Designing a minibinder against an RNA-binding protein from Eubacteriales

A histidine flanked by a glycine and an aspartate stands out on the target, an RNA-binding protein from Eubacteriales, at a site otherwise rich in arginine and lysine. The starting binder has 92 residues. All structures and binding outcomes described here are computed predictions, not measurements.

Target sequence: MPFDVSDIVSPTRGHDSGTLLFIVKLEDNYAYLVDGKHRPLSRPKKKNIRHIRRVGRSDCPAAEKIRKGEPLTDSEIRRSLARFATGASEDEGGM

Starting binder sequence: PSLPDIIIIILKTILAGVPSKYFPDIQEILVEFFAKKFNLSENQINYIGNRLDEFIRERRRERGEEQEEELELELEDLEDELEEEEEEELHQ

In silico complex, binder last:
Amino acid sequence: MPFDVSDIVSPTRGHDSGTLLFIVKLEDNYAYLVDGKHRPLSRPKKKNIRHIRRVGRSDCPAAEKIRKGEPLTDSEIRRSLARFATGASEDEGGM
Amino acid sequence: PSLPDIIIIILKTILAGVPSKYFPDIQEILVEFFAKKFNLSENQINYIGNRLDEFIRERRRERGEEQEEELELELEDLEDELEEEEEEELHQ
């Protein structure tokens, strides 16, 4: 399944392994990941797509802004990921 | 002062005693608490969050911490790239 901008992923290796991040940009075989705290919008983590896994996708306002290329803030990123983490089974369970 | 501005002052005071590396996690918990307590709108929450992020950036700039954090992230990126290259070489 191909990756898309605004997907929520988690690195399988490295210092960010096991954390949740948004894909904000795709470039060839690389994704640029942000979580709004350790990897803010100003300093994304560049990662080979072989070393990330899709965790899910959210229809939150932050994800929509990412897809549209609209400005957003690190605070919006952090809040969206936190809500996704607490409601992940809801999103995937059809709730 | 507005309610969001009062909340910002309170949170800056609390965060003054917290190491900078914990700010995003502690900030998120506290902002969510006040958001529920006072039924803040998304615009108010985003305003508070952005103003606190500006505070953190300014504090780090004033103390010269930006260069140290940038080096730390560069080292993490380099270590991760070396680890990934080693694994790719083993599979070739």
């Amino acid at each position: 399944m191909p990756f898309d901008v605004s997907d929520i992923v988690s690195p399988t290796r490295g210092h960010d392994s096991g954390t949740l991040l948004f894909i904000v940009k795709l470039e060839d075989n690389y994704a640029y990941l942000v979580d709004g705290k350790h990897r803010p919008l100003s300093r994304p983590k560049k990662k080979n797509i072989r070393h990330i896994r899709r965790v899910g996708r959210s229809d939150c306002p932050a994800a929509e802004k990412i897809r549209k290329g609209e400005p957003l803030t690190d605070s919006e990123i952090r809040r969206s990921l936190a809500r996704f983490a607490t409601g992940a089974s809801e999103d995937e369970g059809g709730m | 002062p507005s309610l969001p501005d009062i909340i910002i002052i309170i949170l800056k005071t609390i965060l003054a005693g917290v190491p900078s590396k914990y700010f995003p996690d502690i900030q998120e918990i506290l902002v969510e608490f006040f958001a529920k307590k006072f039924n803040l709108s998304e615009n108010q929450i985003n305003y508070i969050g952005n103003r606190l992020d500006e505070f953190i950036r300014e504090r780090r700039r004033e103390r010269g911490e930006e260069q140290e954090e940038e080096l730390e992230l560069e080292l993490e990126d380099l270590e991760d790239e070396l680890e990934e290259e080693e694994e790719e070489e083993l599979h070739q």

That histidine is target H15. Binder helix 4 runs past it, laying acidic side chains along target R43, R39, K45, K47 and R13. Binder helices 2 and 3 meet the target helix bearing R78 and R79. Each design is made from, and compared with, the best so far, called the template.

The first design, E28D+N46D, is favored by the calculation. In binder helix 2, the shorter D28 keeps the salt bridge to target R78 but stops touching R79. In helix 3, D46 gains a salt bridge to target R79, despite lying near the acidic target E76. The new pairing may outweigh that repulsion, although neither edit is tested alone. Both enter the template.

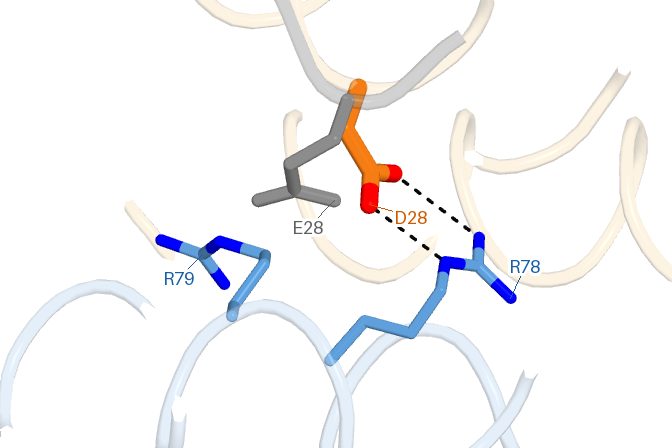
E28D beside target R78 and R79, with the old side chain in gray, the new one in orange and target residues in blue. The close-ups each come from a single predicted structure, whose polar contacts are dashed; the description keeps to bonds found in a majority of the models.

With D25Q+D80R+E87K, the modelled interface deteriorates sharply. In the template, binder D25, D80 and E87 pair with target K37, K45 and R13 respectively, and D80 also hydrogen bonds to target H15. The edited binder cannot be placed reliably, so its contacts are unknown. Neutralizing one acid and reversing two others probably makes a poor match for this basic surface.

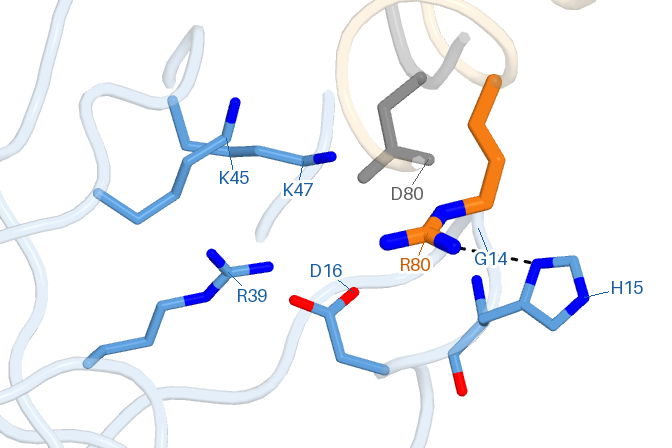
D80R with target G14, H15, D16, R39, K45 and K47.

L73E is inferior by the score. The leucine in binder helix 4 rests against target H38 and R43, and glutamate exchanges that packing for a salt bridge to R43. Even among positive charges, covering a histidine ring and the carbon stem of an arginine appears to be worth more than another ion pair. Leucine stays.

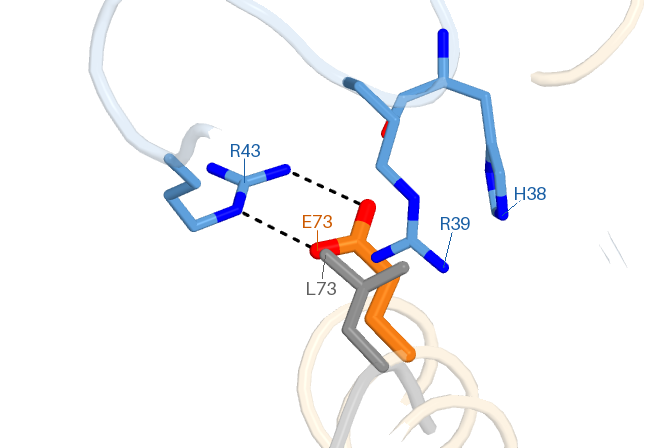
L73E with target H38, R39 and R43.

The calculation disfavors D28T+I45L+E69R. Binder T28 offers target R78 a hydrogen bond in place of a salt bridge, L45 lies against target R79 as isoleucine does, and R69 reaches from helix 4 to the backbone of target K37 and H38. Salt bridges appear elsewhere, while hydrogen bonds to target S75 and H51 disappear. The lost charge at position 28 is a plausible cause, but it is not isolated.

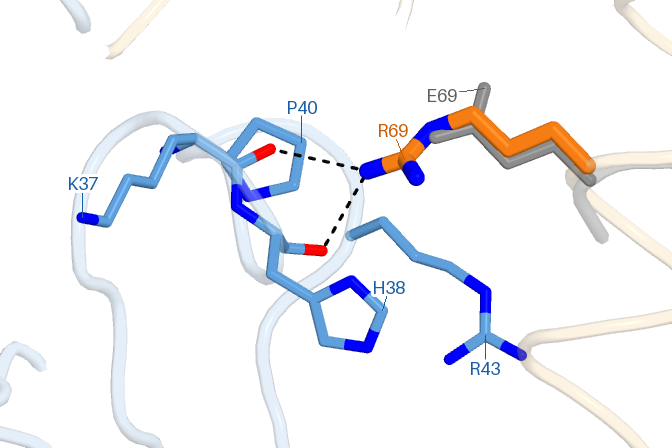
E69R with target K37, H38, P40 and R43.

With P24I, the modelled interface improves. Proline in binder helix 2 touches target K37 and R78, whereas isoleucine here touches only R78, and binder R57 gains a salt bridge to target D74. Isoleucine restores a backbone amide hydrogen and offers a branched nonpolar surface, so it may suit either the helix or the arginine better. The edit is carried forward.

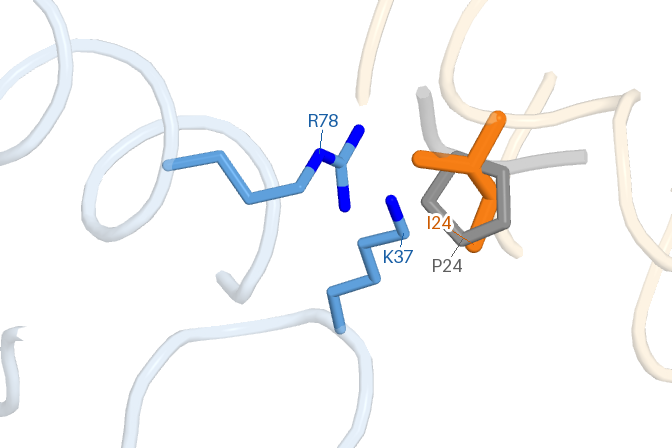
P24I with target K37 and R78.

D28S+N50Q+E79M is inferior to this new template by the score. Binder S28 only grazes target R78, giving up the salt bridge, and M79 loses the hydrogen bond and packing that glutamate makes with target H15. Binder Q50 still meets target T73. New hydrogen bonds to target R78 and R39 apparently do not compensate, though the cost cannot be divided among the edits.

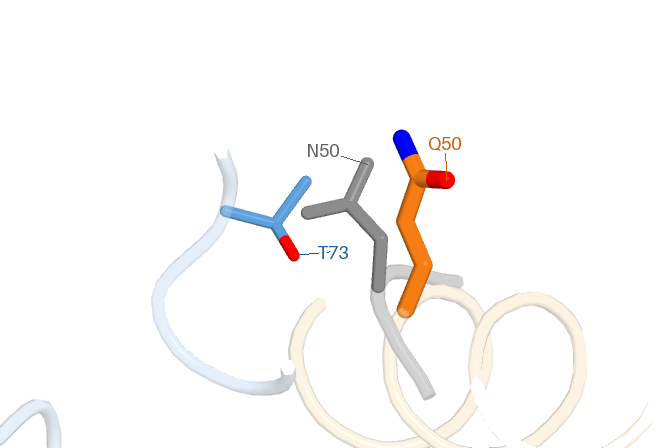
N50Q with target T73.

E87M+Q92N leaves the modelled interface about level. Late in helix 4, binder M87 still lies against target R13 but cannot form the salt bridge, and terminal residue 92 has no lasting contact in either form. Packing may therefore suffice at position 87. The link from binder R57 to target D74 also disappears, suggesting that it is dispensable. The template is kept.

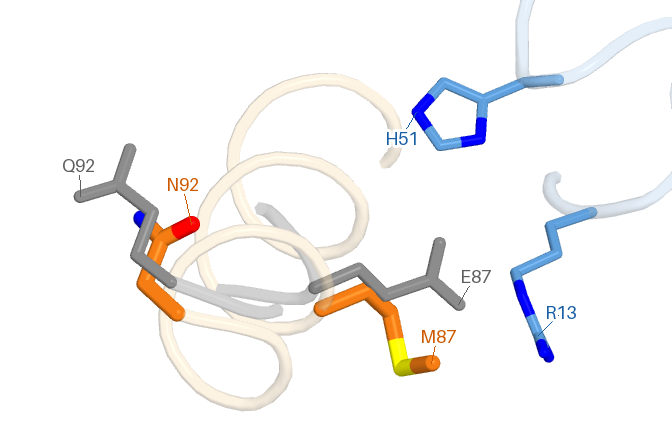
E87M+Q92N with target R13 and H51.

E68Q is neither favored nor disfavored by the calculation. This helix 4 position holds no steady contact with the target as either acid or amide, which may be why its charge matters little. Binder R57 again lets go of target D74, and the edit is not adopted.

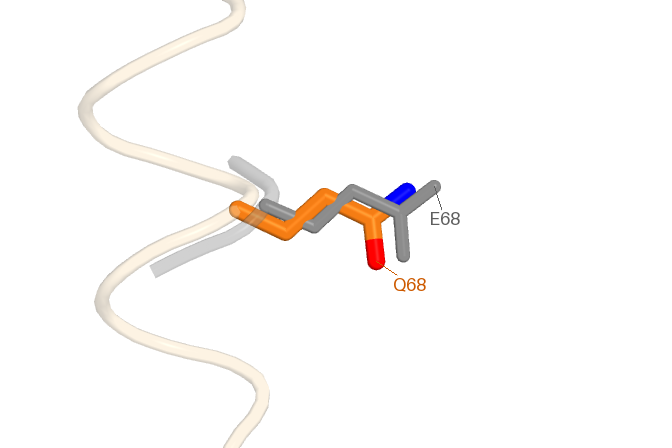
E68Q, with no target residue near enough to draw.

Under E42M+E84Q+E87K, the modelled interface deteriorates. In helix 3, binder M42 gives up the salt bridges to target R79 and R83. Binder Q84 stays against target H51 but loses its pairing with K47, and binder K87 sets a positive charge beside target R13. Lost attraction and added repulsion may both contribute.

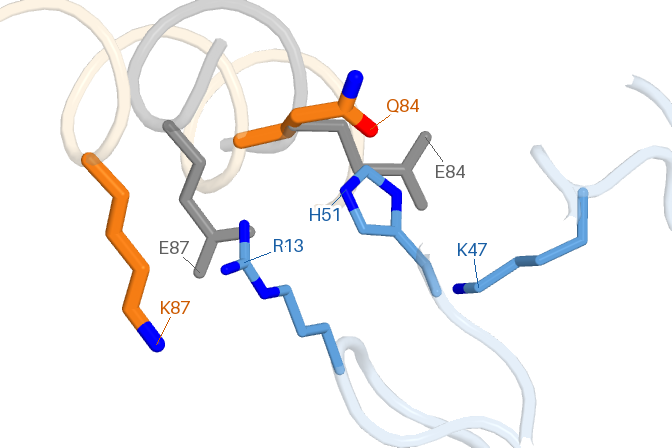
E84Q+E87K with target R13, K47 and H51.

D77E+E84T is about equal to the template by the score and does not replace it. The longer binder E77 keeps its salt bridge to target R39 and switches from target K45 to R43. Binder T84 retains contact with target H51 but not K47. The cluster of bases seems to accept either acid at position 77, and the charge at position 84 looks expendable in this setting.

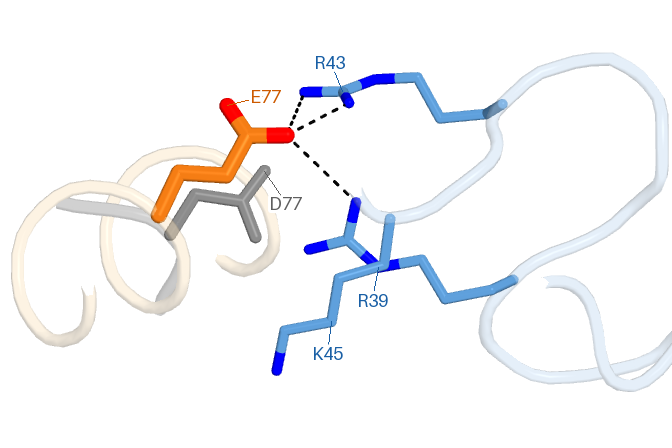
D77E with target R39, R43 and K45.

L73F+E76F+E84N is disfavored by the calculation. Binder F73 touches target H38 but no longer R43. Binder F76 stays against target H15, yet its ring cannot reproduce the hydrogen bond to target H38 or the salt bridge to R39. Binder N84 loses target K47, as threonine does without evident cost, so suspicion falls more on the phenylalanines.

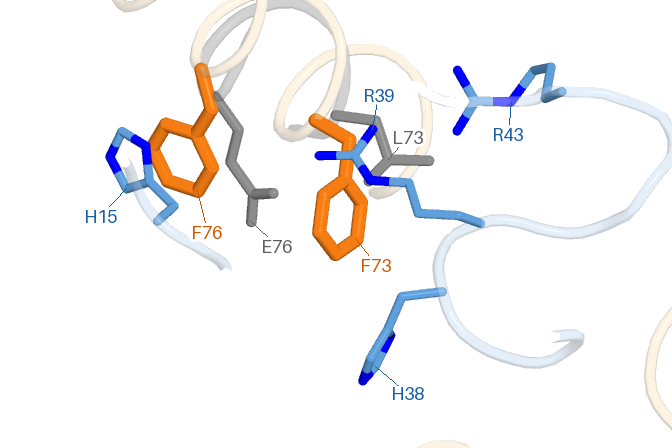
L73F+E76F with target H15, H38, R39 and R43.

D5E+F34Y+E69I is superior by the score. The edits lie in binder helices 1, 2 and 4 respectively, and none of these positions engages the target steadily before or after. The only gain is packing of binder L73 against target R39, so the contacts do little to explain the result. All three edits join the template.

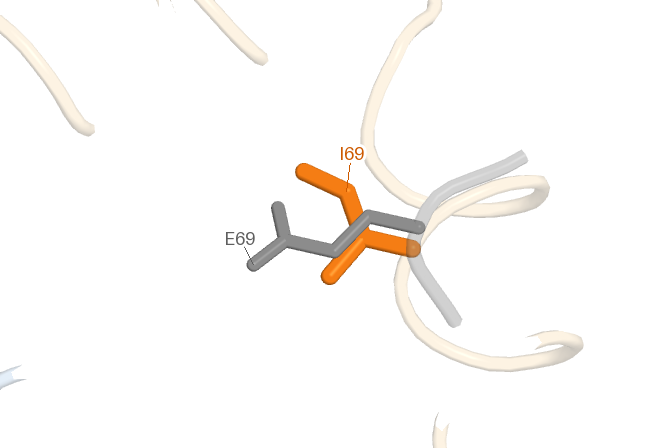
E69I, with no target residue near enough to draw.

With E68Q+L90H, the modelled interface is essentially unchanged. Both positions belong to binder helix 4, and neither the old nor the new side chains find a regular partner on the target. The template stands.

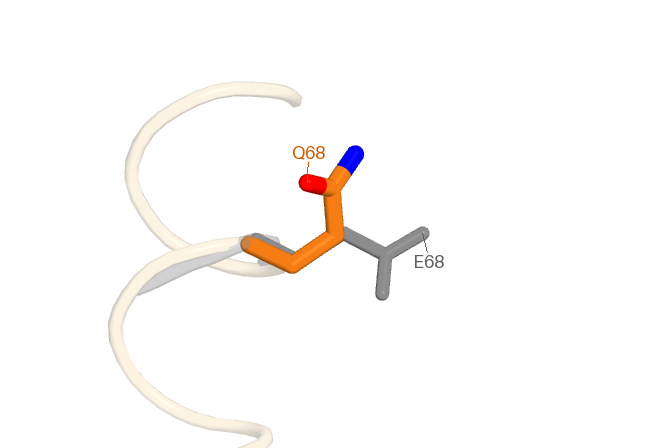
E68Q, with no target residue close enough to show.

L90H alone is likewise about level by the score. Exchanging a nonpolar side chain for a polar ring neither makes nor breaks a target contact, which suggests that the preceding pair hides no large opposing effects. Leucine is retained.

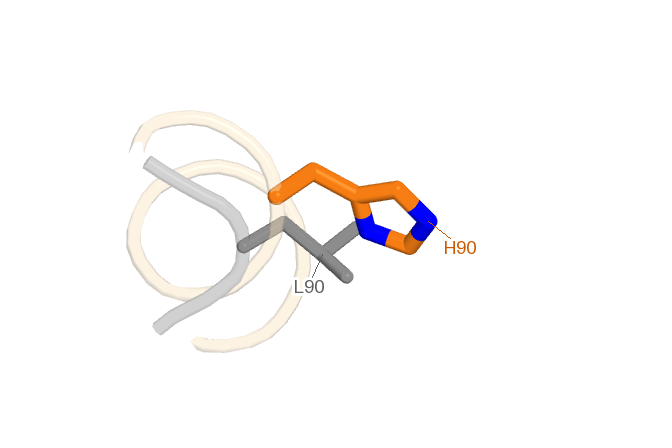
L90H, with no target residue close enough to show.

The design I29R+N50K+Q92N is disfavored by the calculation. Binder K50 leans on target T73 just as asparagine does, and positions 29 and 92 remain without stable target contacts. The contacts offer no explanation, although adding positive charge may work against binding to so basic a site.

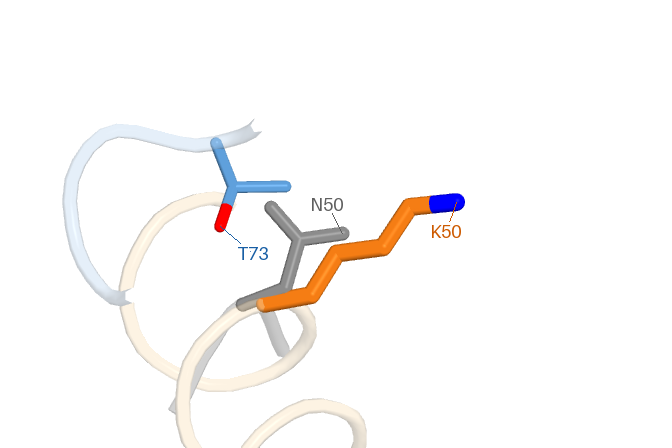
N50K with target T73.

Q27M is inferior by the score. At this position in binder helix 2, glutamine and methionine both merely brush target R78. A polar amide may suit the edge of that charged patch better, but the contacts do not show why.

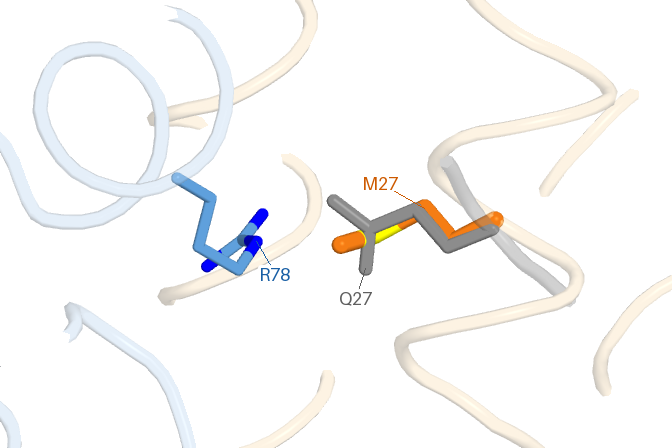
Q27M with target R78.

The best design overall is therefore the template carrying D5E+P24I+E28D+F34Y+N46D+E69I. It is far superior to the start by the score, and its interface is predicted with confidence.

Final binder sequence: PSLPEIIIIILKTILAGVPSKYFIDIQDILVEFYAKKFNLSENQIDYIGNRLDEFIRERRRERGEEQEIELELELEDLEDELEEEEEEELHQ

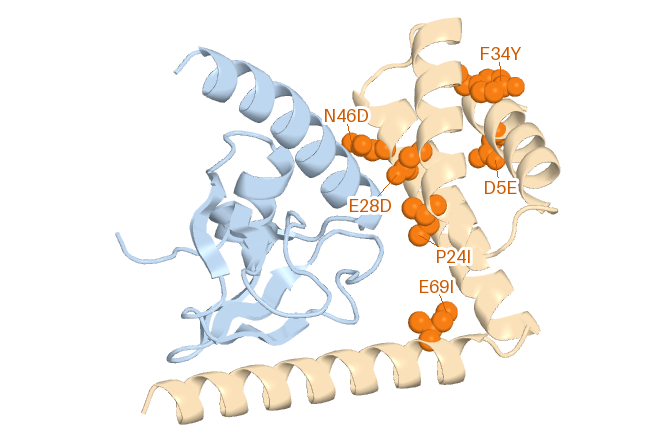
The final complex, with the target in pale blue, the binder in pale orange and side chains that differ from the start as orange spheres.

The predictions favor an acidic binder face with a few well-placed aliphatic side chains. Around target R78 and R79, this means acids at binder positions 28, 42, 46 and 53, with I24 and I45 lying against the arginines and binder D25 pairing with target K37. Along helix 4, binder E70, E76, D77 and D80 meet target R43, R39, K45 and K47, binder E79 and D80 hydrogen bond to target H15, and binder L73 covers target H38 and the neighboring arginines. Single edits support isoleucine at 24, glutamine at 27 and leucine at 73, whereas the case for the acids rests on contacts and combined edits.

The calculation tolerates glutamate at binder position 77 together with threonine at 84, as well as methionine at 87 and the changes tried at 68, 90 and 92. It disfavors designs that put a base at 80 or 87, remove the acid at 28, 42, 76 or 79, or trade the leucine at 73 for a charged or aromatic side chain.